# Tuning a minibinder against a gammaproteobacterial cytochrome c

The target is a cytochrome c from Gammaproteobacteria, or possibly one domain of it, and the binder is a 63-residue helical protein.

Target sequence: MKKTTQSIVFALIASLSLTMPAWSGEELDRRESLNLTASEKHHLLSEMRTMLGSIQGILTGIGTEDRDLIMRSAREAGMQMTRGTPQSLKQKLPPAFKEIGPPTHMMFDELAVRAETDDMATLAEFTGQLMRKCQQCHAKFKAD

Starting design: MLKRLLKILERIIEENYDVIKDFFGDSAEESLKDMLEERYGIKRDSPDAKKLVEVFEKKLNEN

Co-folded model of the target and the binder:
């Protein structure tokens, strides 16, 4: 049997793959802008990097069964993190942002308490639920 | 399991009452009730919500 047919199908798939990036919806970002100054944007993005680091530490701690690492990492993104948020930034946050942000910080604090006794599989599931809240906020808002 | 959640929430409130007040200002009590209802399904007029709000207010008045 001839192998030419498989090569033709493979070439067509590769062809389509090469054209897909040019037709992406990258210009269709319809998220709500927060209208921040450069300084406020820098602070918010710095907080987001800290929260990302918290999630990294939580996952590492789950994988190594290190409860202290999970607890310390989770508290880094808890409610106490909001102590550093500038007042001007707090005043610009729309109601929908405040419905997601502070409760998400509370979920980090909740995870830290639950990490004292919950098993690793339960903590991993909770971390997944927590990351879903991150995605909900990022689906609505941009800091440009 | 609800009783465990309530103890966890009391502990979070006791440890963070100051930043909750700082973040929300005069709206802090209403915002706490909103978070309890929206995130945890604790109705704002329930005995459980009232207890958690009392914990918050007690910590504010002590400090």
């Amino acid at each position: 049997m001839k192998k030419t047919t498989q090569s033709i199908v493979f070439a067509l798939i590769a062809s389509l793959s090469l054209t897909m990036p040019a037709w992406s919806g990258e210009e269709l970002d319809r998220r709500e802008s927060l209208n921040l100054t450069a300084s406020e944007k820098h602070h918010l993005l710095s907080e987001m990097r800290t929260m990302l680091g918290s999630i990294q530490g939580i996952l590492t701690g789950i994988g190594t069964e290190d409860r202290d690492l999970i607890m310390r990492s989770a508290r880094e993104a808890g409610m106490q993190m909001t102590r550093g948020t500038p007042q001007s930034l707090k005043q610009k946050l729309p109601p929908a942002f405040k419905e997601i942000g502070p409760p998400t910080h509370m979920m980090f604090d909740e995870l830290a308490v639950r990490a004292e006794t919950d098993d690793m599989a339960t903590l991993a599931e909770f971390t997944g639920q927590l990351m879903r809240k991150c995605q909900q906020c990022h689906a609505k808002f941009k800091a440009d | 399991m609800l009783k465990r959640l309530l103890k966890i929430l009391e502990r979070i409130i006791e440890e963070n009452y100051d930043v909750i007040k700082d973040f929300f200002g005069d709206s802090a009590e209403e915002s706490l009730k909103d978070m309890l209802e929206e995130r945890y399904g604790i109705k704002r007029d329930s005995p459980d919500a009232k207890k958690l709000v009392e914990v918050f207010e007690k910590k504010l008045n002590e400090n």

The binder's first helix lies along the target's helices, running from Arg4, beside target Asp118, to Phe23 and Phe24, against target Pro102. Its second helix adds Met35, Arg39 and Tyr40, which cover the target from Pro102 to Glu110. All structures and binding outcomes here are computed predictions, not measurements. Throughout, the residues being changed are the binder's.

## Round 1: R4L, N16K, F23M

Arg4 bonds to target Thr117 and Asp118, Asn16 touches target Met79 and Gln80, and Phe23 nestles among target Thr82, Lys90, Lys98 and Pro102. The predicted outcome is a loss of affinity. Lys16 gains a salt bridge to target Asp109, but Leu4 makes no lasting contact and Met23 misses both lysines. Losing the broad aromatic ring may matter, though the changes cannot be separated.

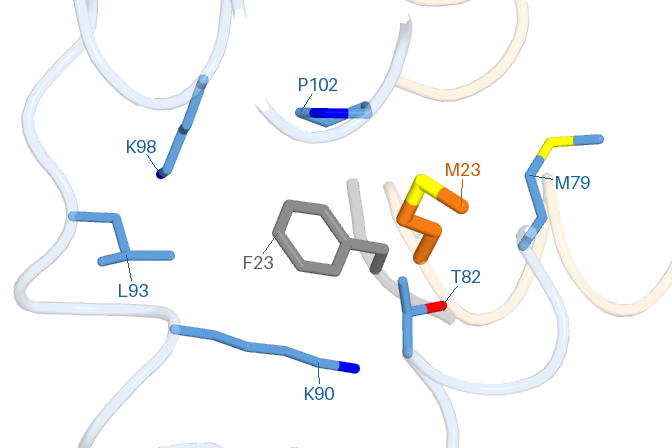
F23M near target Thr82, Lys90, Lys98 and Pro102, with the old side chain gray, the new one orange and target residues blue. Throughout, dashed lines are the polar contacts of just the one model drawn; the text goes by what most predictions agree on, which may be fewer bonds.

## Round 2: I20L

Ile20 only grazes target Met79. With I20L, the binder appears in the model to bind about as tightly. Leucine settles against Met79, apparently too modest a gain to count, and the starting design stays.

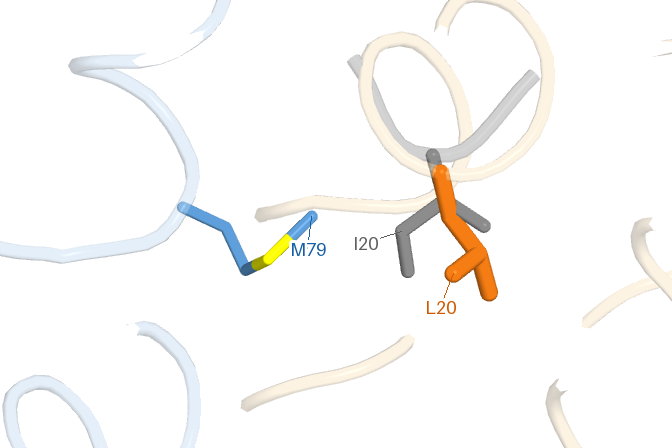
I20L beside target Met79.

## Round 3: V19T, D22R, F24M

Val19 rests on target Met79, Gln80 and Arg83, Asp22 pairs with target Lys90, and Phe24 leans on target Pro102. Compared with the starting design, these changes produce much looser predicted binding. Thr19 adds hydrogen bonds and Met24 still reaches Pro102, but Arg22 gives up the salt bridge and crowds target Arg83. Charge repulsion and the lost ring are both plausible costs.

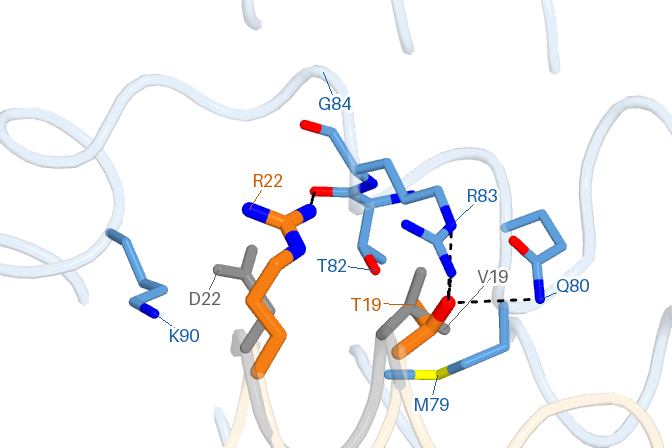
V19T and D22R near target Met79, Gln80, Arg83 and Lys90.

## Round 4: F24I

Phe24, touching target Pro102, now changes alone. The variant likely ranks far below the starting design as a binder. The model cannot place it reliably, so its contacts are unknown. Aromatic faces stack well on proline, and a branched isoleucine may be a poor substitute.

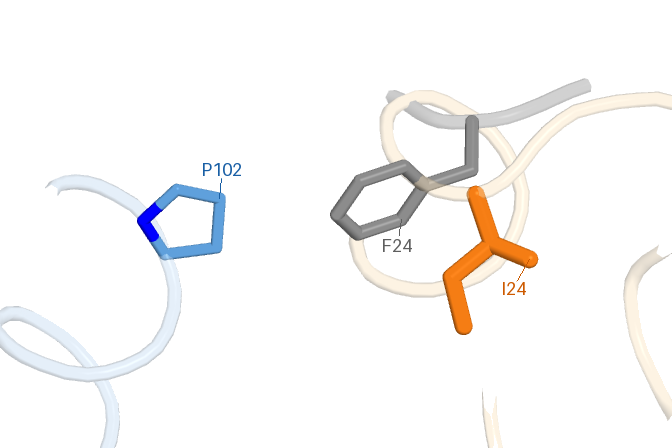
F24I with target Pro102.

## Round 5: N16K, V19Y, F23Q

Asn16 and Val19 share target Met79 and Gln80, while Phe23 reaches from target Thr82 to Pro102. The model predicts impaired binding. Lys16 again pairs with target Asp109 and Tyr19 keeps valine's partners, but Gln23 loses target Lys90 and Lys98. This echoes round 1, although both rounds combine Lys16 with loss of the ring, so either could be responsible.

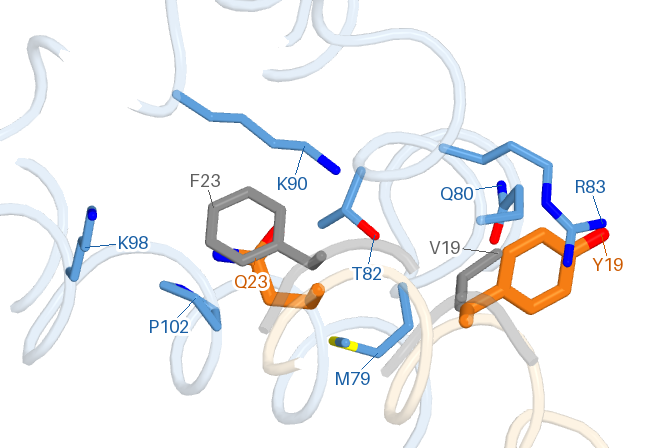
F23Q and V19Y among target Met79, Gln80, Thr82, Arg83 and Pro102.

## Round 6: L5K, E15Y

Leu5 brushes target Glu110 and Arg114, and Glu15 forms a salt bridge with target Arg75 and a backbone hydrogen bond with Gln80. The prediction is a gain of affinity, and both changes are carried forward. Tyr15 keeps the backbone bond and lays its ring against Arg75 and Gln80, while Lys5 has no stable partner. Ring packing may be worth more than an exposed ion pair, though the lysine could help indirectly.

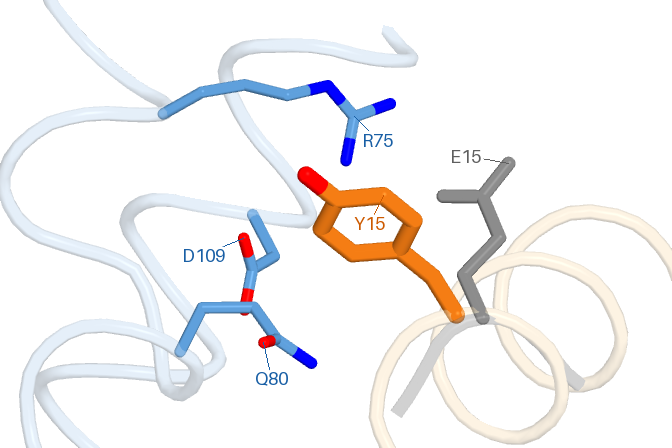
E15Y near target Arg75, Gln80 and Asp109.

## Round 7: D18R, F23W, R39K

Asp18 bonds to target Gln80 and Arg83, Phe23 occupies its patch by target Pro102, and Arg39 touches target Met107 and Glu110. The modelled binder appears to hold less tightly than the best design so far. Trp23 keeps most of the patch, but Arg18 loses its hold on the target and Lys39 no longer pairs with Glu110. The lost salt bridges offer a reasonable explanation.

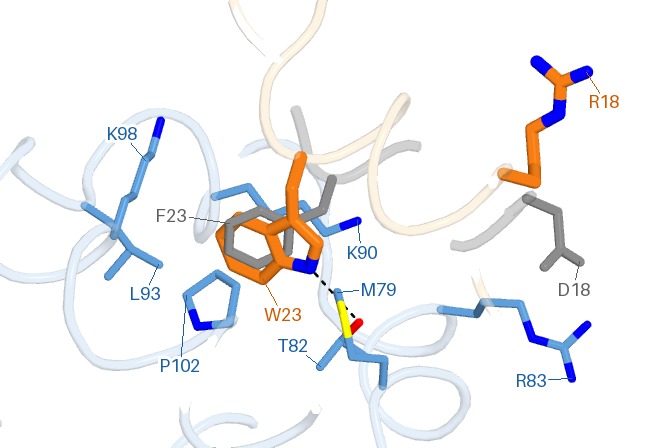
F23W and D18R near target Thr82, Arg83, Lys90 and Pro102.

## Round 8: R4K

Arg4 hydrogen-bonds to target Thr117 and pairs with Asp118, close to the positive Arg114. R4K produces roughly equivalent predicted binding and is not kept. Lysine retains only the salt bridge, suggesting that the hydrogen bond adds little.

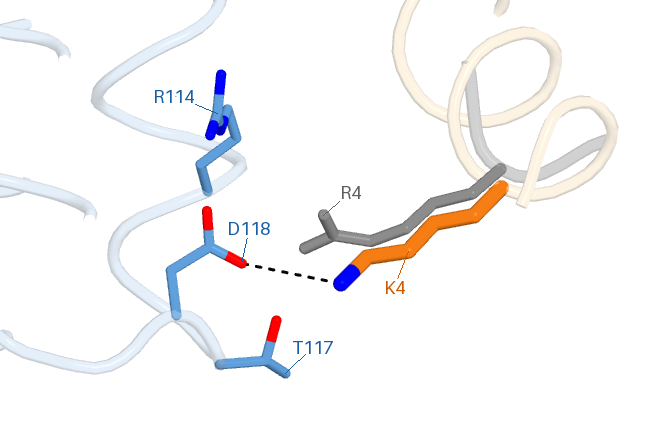
R4K beside target Arg114, Thr117 and Asp118.

## Round 9: R4A, M35F

Arg4 has those same partners, and Met35 lies across target Pro102, Pro103 and Met106. This variant likely ranks alongside the best design so far, which stays. Ala4 leaves the interface, and Phe35 keeps Pro103 and Met106. Unless the changes offset each other, even the salt bridge to target Asp118 is dispensable.

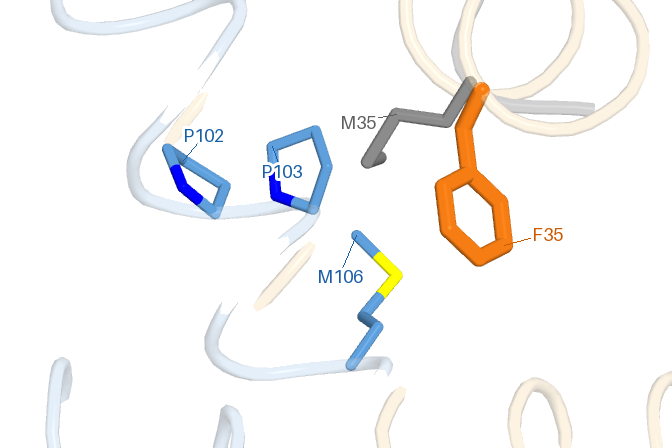
M35F against target Pro102, Pro103 and Met106.

## Round 10: R4V, Y15F, V19I

Arg4 reaches target Asp118, Tyr15 covers target Arg75 and Gln80, and Val19 sits against target Met79, Gln80 and Arg83. The model gives severely impaired binding. Val4 has no steady partner, Phe15 slips off Arg75, and Ile19 keeps valine's neighbours. Binder Phe23 also loses target Met79 and Thr82, so extra bulk at position 19 may be nudging the helix away.

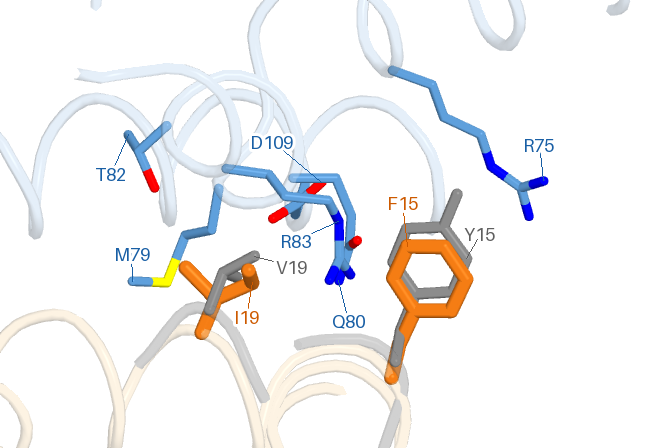
V19I and Y15F near target Arg75, Met79, Gln80 and Arg83.

## Round 11: Y40W

Tyr40 lies against target Glu110 and hydrogen-bonds to it. Affinity is predicted to rise, and Trp40 is carried forward. The indole preserves a hydrogen bond to Glu110 and extends onto target Met106. As this change comes alone, the gain is its own, probably from covering more of the nonpolar methionine while still satisfying the carboxylate.

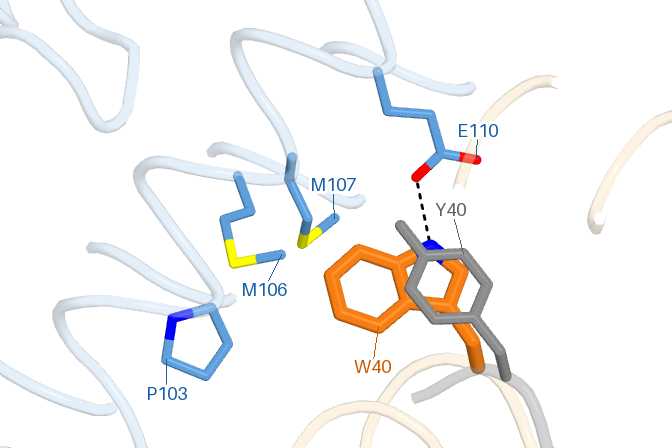
Y40W among target Pro103, Met106, Met107 and Glu110.

## Round 12: Y15F, I20L

In the current model, Tyr15 contacts target Gln80 and Ile20 touches target Met106. With both changed, predicted binding is about as tight as before, and neither is adopted. Phe15 keeps the Gln80 contacts and Leu20 adds target Met79. Both positions seem to accept a close chemical relative.

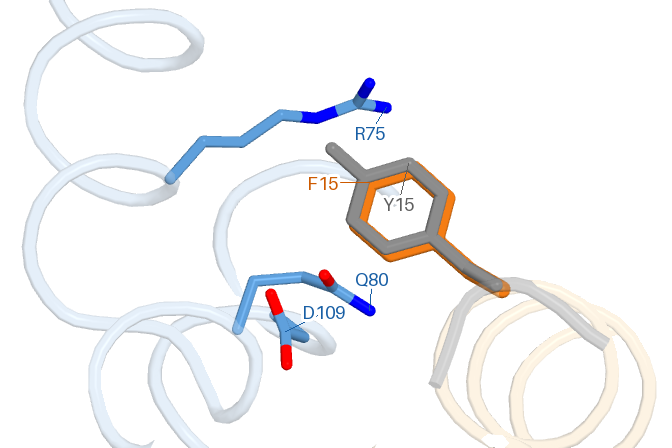
Y15F near target Arg75, Gln80 and Asp109.

## Round 13: N16D, V19A, R39S

Asn16 touches target Met79 and hydrogen-bonds to Gln80 and Asp109, Val19 meets target Met79, Gln80 and Arg83, and Arg39 lies on target Met107. Together the changes produce tighter predicted binding, and all are kept. Ala19 retains valine's partners and Ser39 largely withdraws, while binder Trp40 gains target Met107 and binder Asp18 and Asp22 engage target Arg83 further. Smaller side chains may let the surfaces settle together. Asp16 keeps Met79 and Gln80 but sits near the like-charged Asp109, so its contacts suggest no obvious benefit.

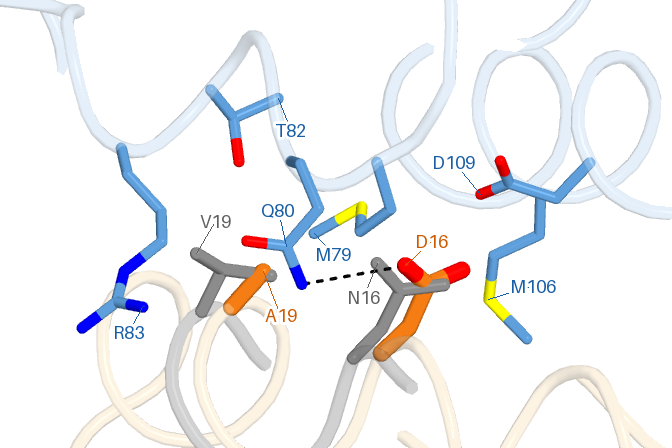
V19A and N16D near target Met79, Gln80, Arg83 and Asp109.

## Round 14: I8N, F24K

Ile8 fits among target Glu110, Val113 and Arg114, and Phe24 rests on target Pro102. The variant is expected to rank far below the best design so far. Asn8 keeps only Val113, and Lys24 finds no lasting partner. Both replace nonpolar packing with a polar group, and since Phe24 was sensitive on its own, the cost of I8N remains uncertain.

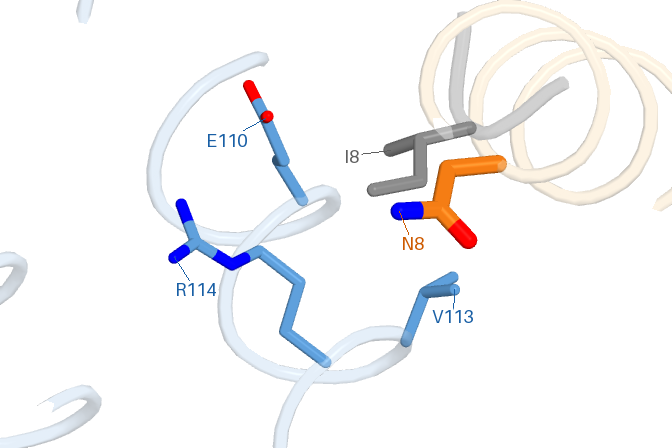
I8N beside target Glu110, Val113 and Arg114.

## Round 15: Y15F

Tyr15 lies against target Arg75 and Gln80. The model returns essentially unaltered binding, and tyrosine stays. Phenylalanine reproduces the contacts, so the hydroxyl seems unnecessary. That points to V19I or R4V in round 10, although the surrounding design has since changed.

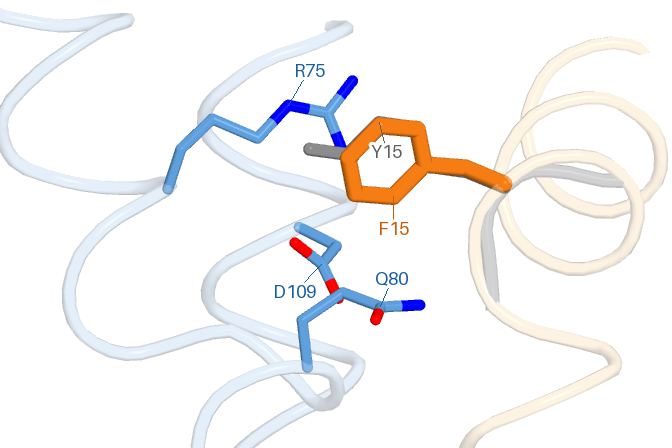
Y15F with target Arg75, Gln80 and Asp109.

## Round 16: R11Q, D16L

Arg11 lies on target Val113 and pairs with Glu116, while Asp16 touches target Met79 and hydrogen-bonds to Gln80. A large loss of affinity is predicted. Gln11 keeps Val113 without the salt bridge, and Leu16 presses against Met79, Gln80 and Asp109 without the hydrogen bond. Either missing bond could matter, as could placing a greasy side chain against a carboxylate.

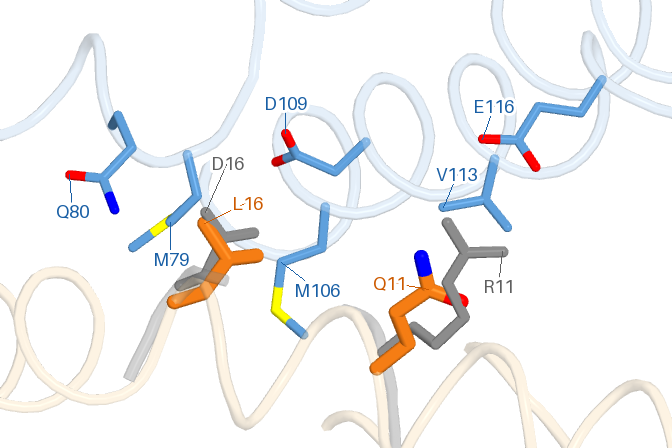
D16L and R11Q near target Met79, Gln80, Asp109, Val113 and Glu116.

## Round 17: D16E, D22E, F23W

Asp16 bonds to target Gln80, Asp22 pairs with target Arg83, and Phe23 spans target Met79, Thr82, Lys90, Lys98 and Pro102. The binder appears in the model to bind less tightly. Glu22 keeps the salt bridge, Glu16 pushes against target Asp109, and Trp23 picks up target Thr85 and Leu93 but loses Lys98. Each side chain grows, so crowding is possible, but the contacts do not single out a cause.

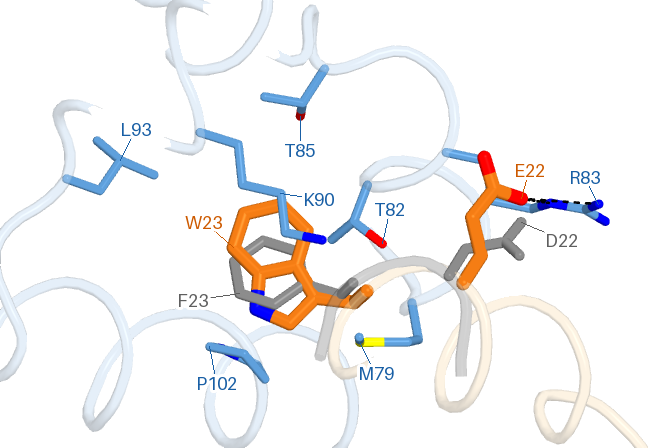
F23W and D22E near target Thr82, Arg83, Thr85, Lys90 and Pro102.

## What the target wants

The best design overall comes from round 13 and carries L5K, E15Y, N16D, V19A, R39S and Y40W. It is predicted to bind far better than the starting design, with a confidently modelled interface.

Final design: MLKRKLKILERIIEYDYDAIKDFFGDSAEESLKDMLEESWGIKRDSPDAKKLVEVFEKKLNEN

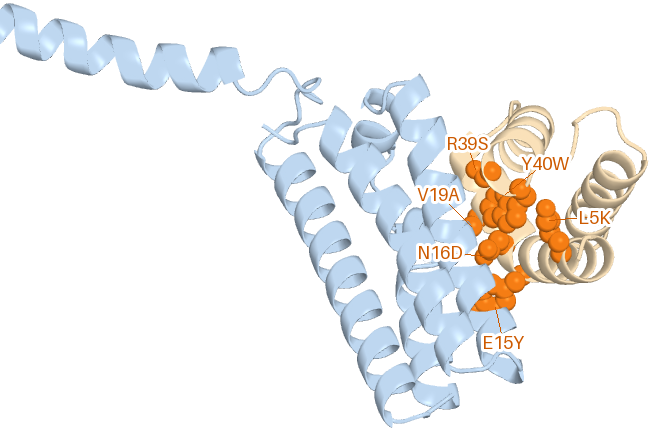
The final complex, with the target pale blue, the binder pale orange and side chains that differ from the start as orange spheres.

The predictions favor aromatic side chains at the binder's main packing sites: Phe24 on target Pro102 with Phe23 alongside, Trp40 over target Met106 with a hydrogen bond to Glu110, and tyrosine or phenylalanine at position 15 against target Arg75 and Gln80. The evidence is cleanest for positions 24 and 40, each of which changes alone. Binder Ile8, Ile12, Ile20 and Met35 supply the surrounding nonpolar contact, while position 4 seems fairly permissive.

More tentatively, since these changes come in groups, the predictions favor small residues at binder positions 19 and 39, a short polar one at 16, acids at 18 and 22 facing target Arg83, and Arg11 paired with target Glu116. They argue against positive charge facing Arg83, longer side chains at 16 or 19, and replacing either Phe23 or Phe24.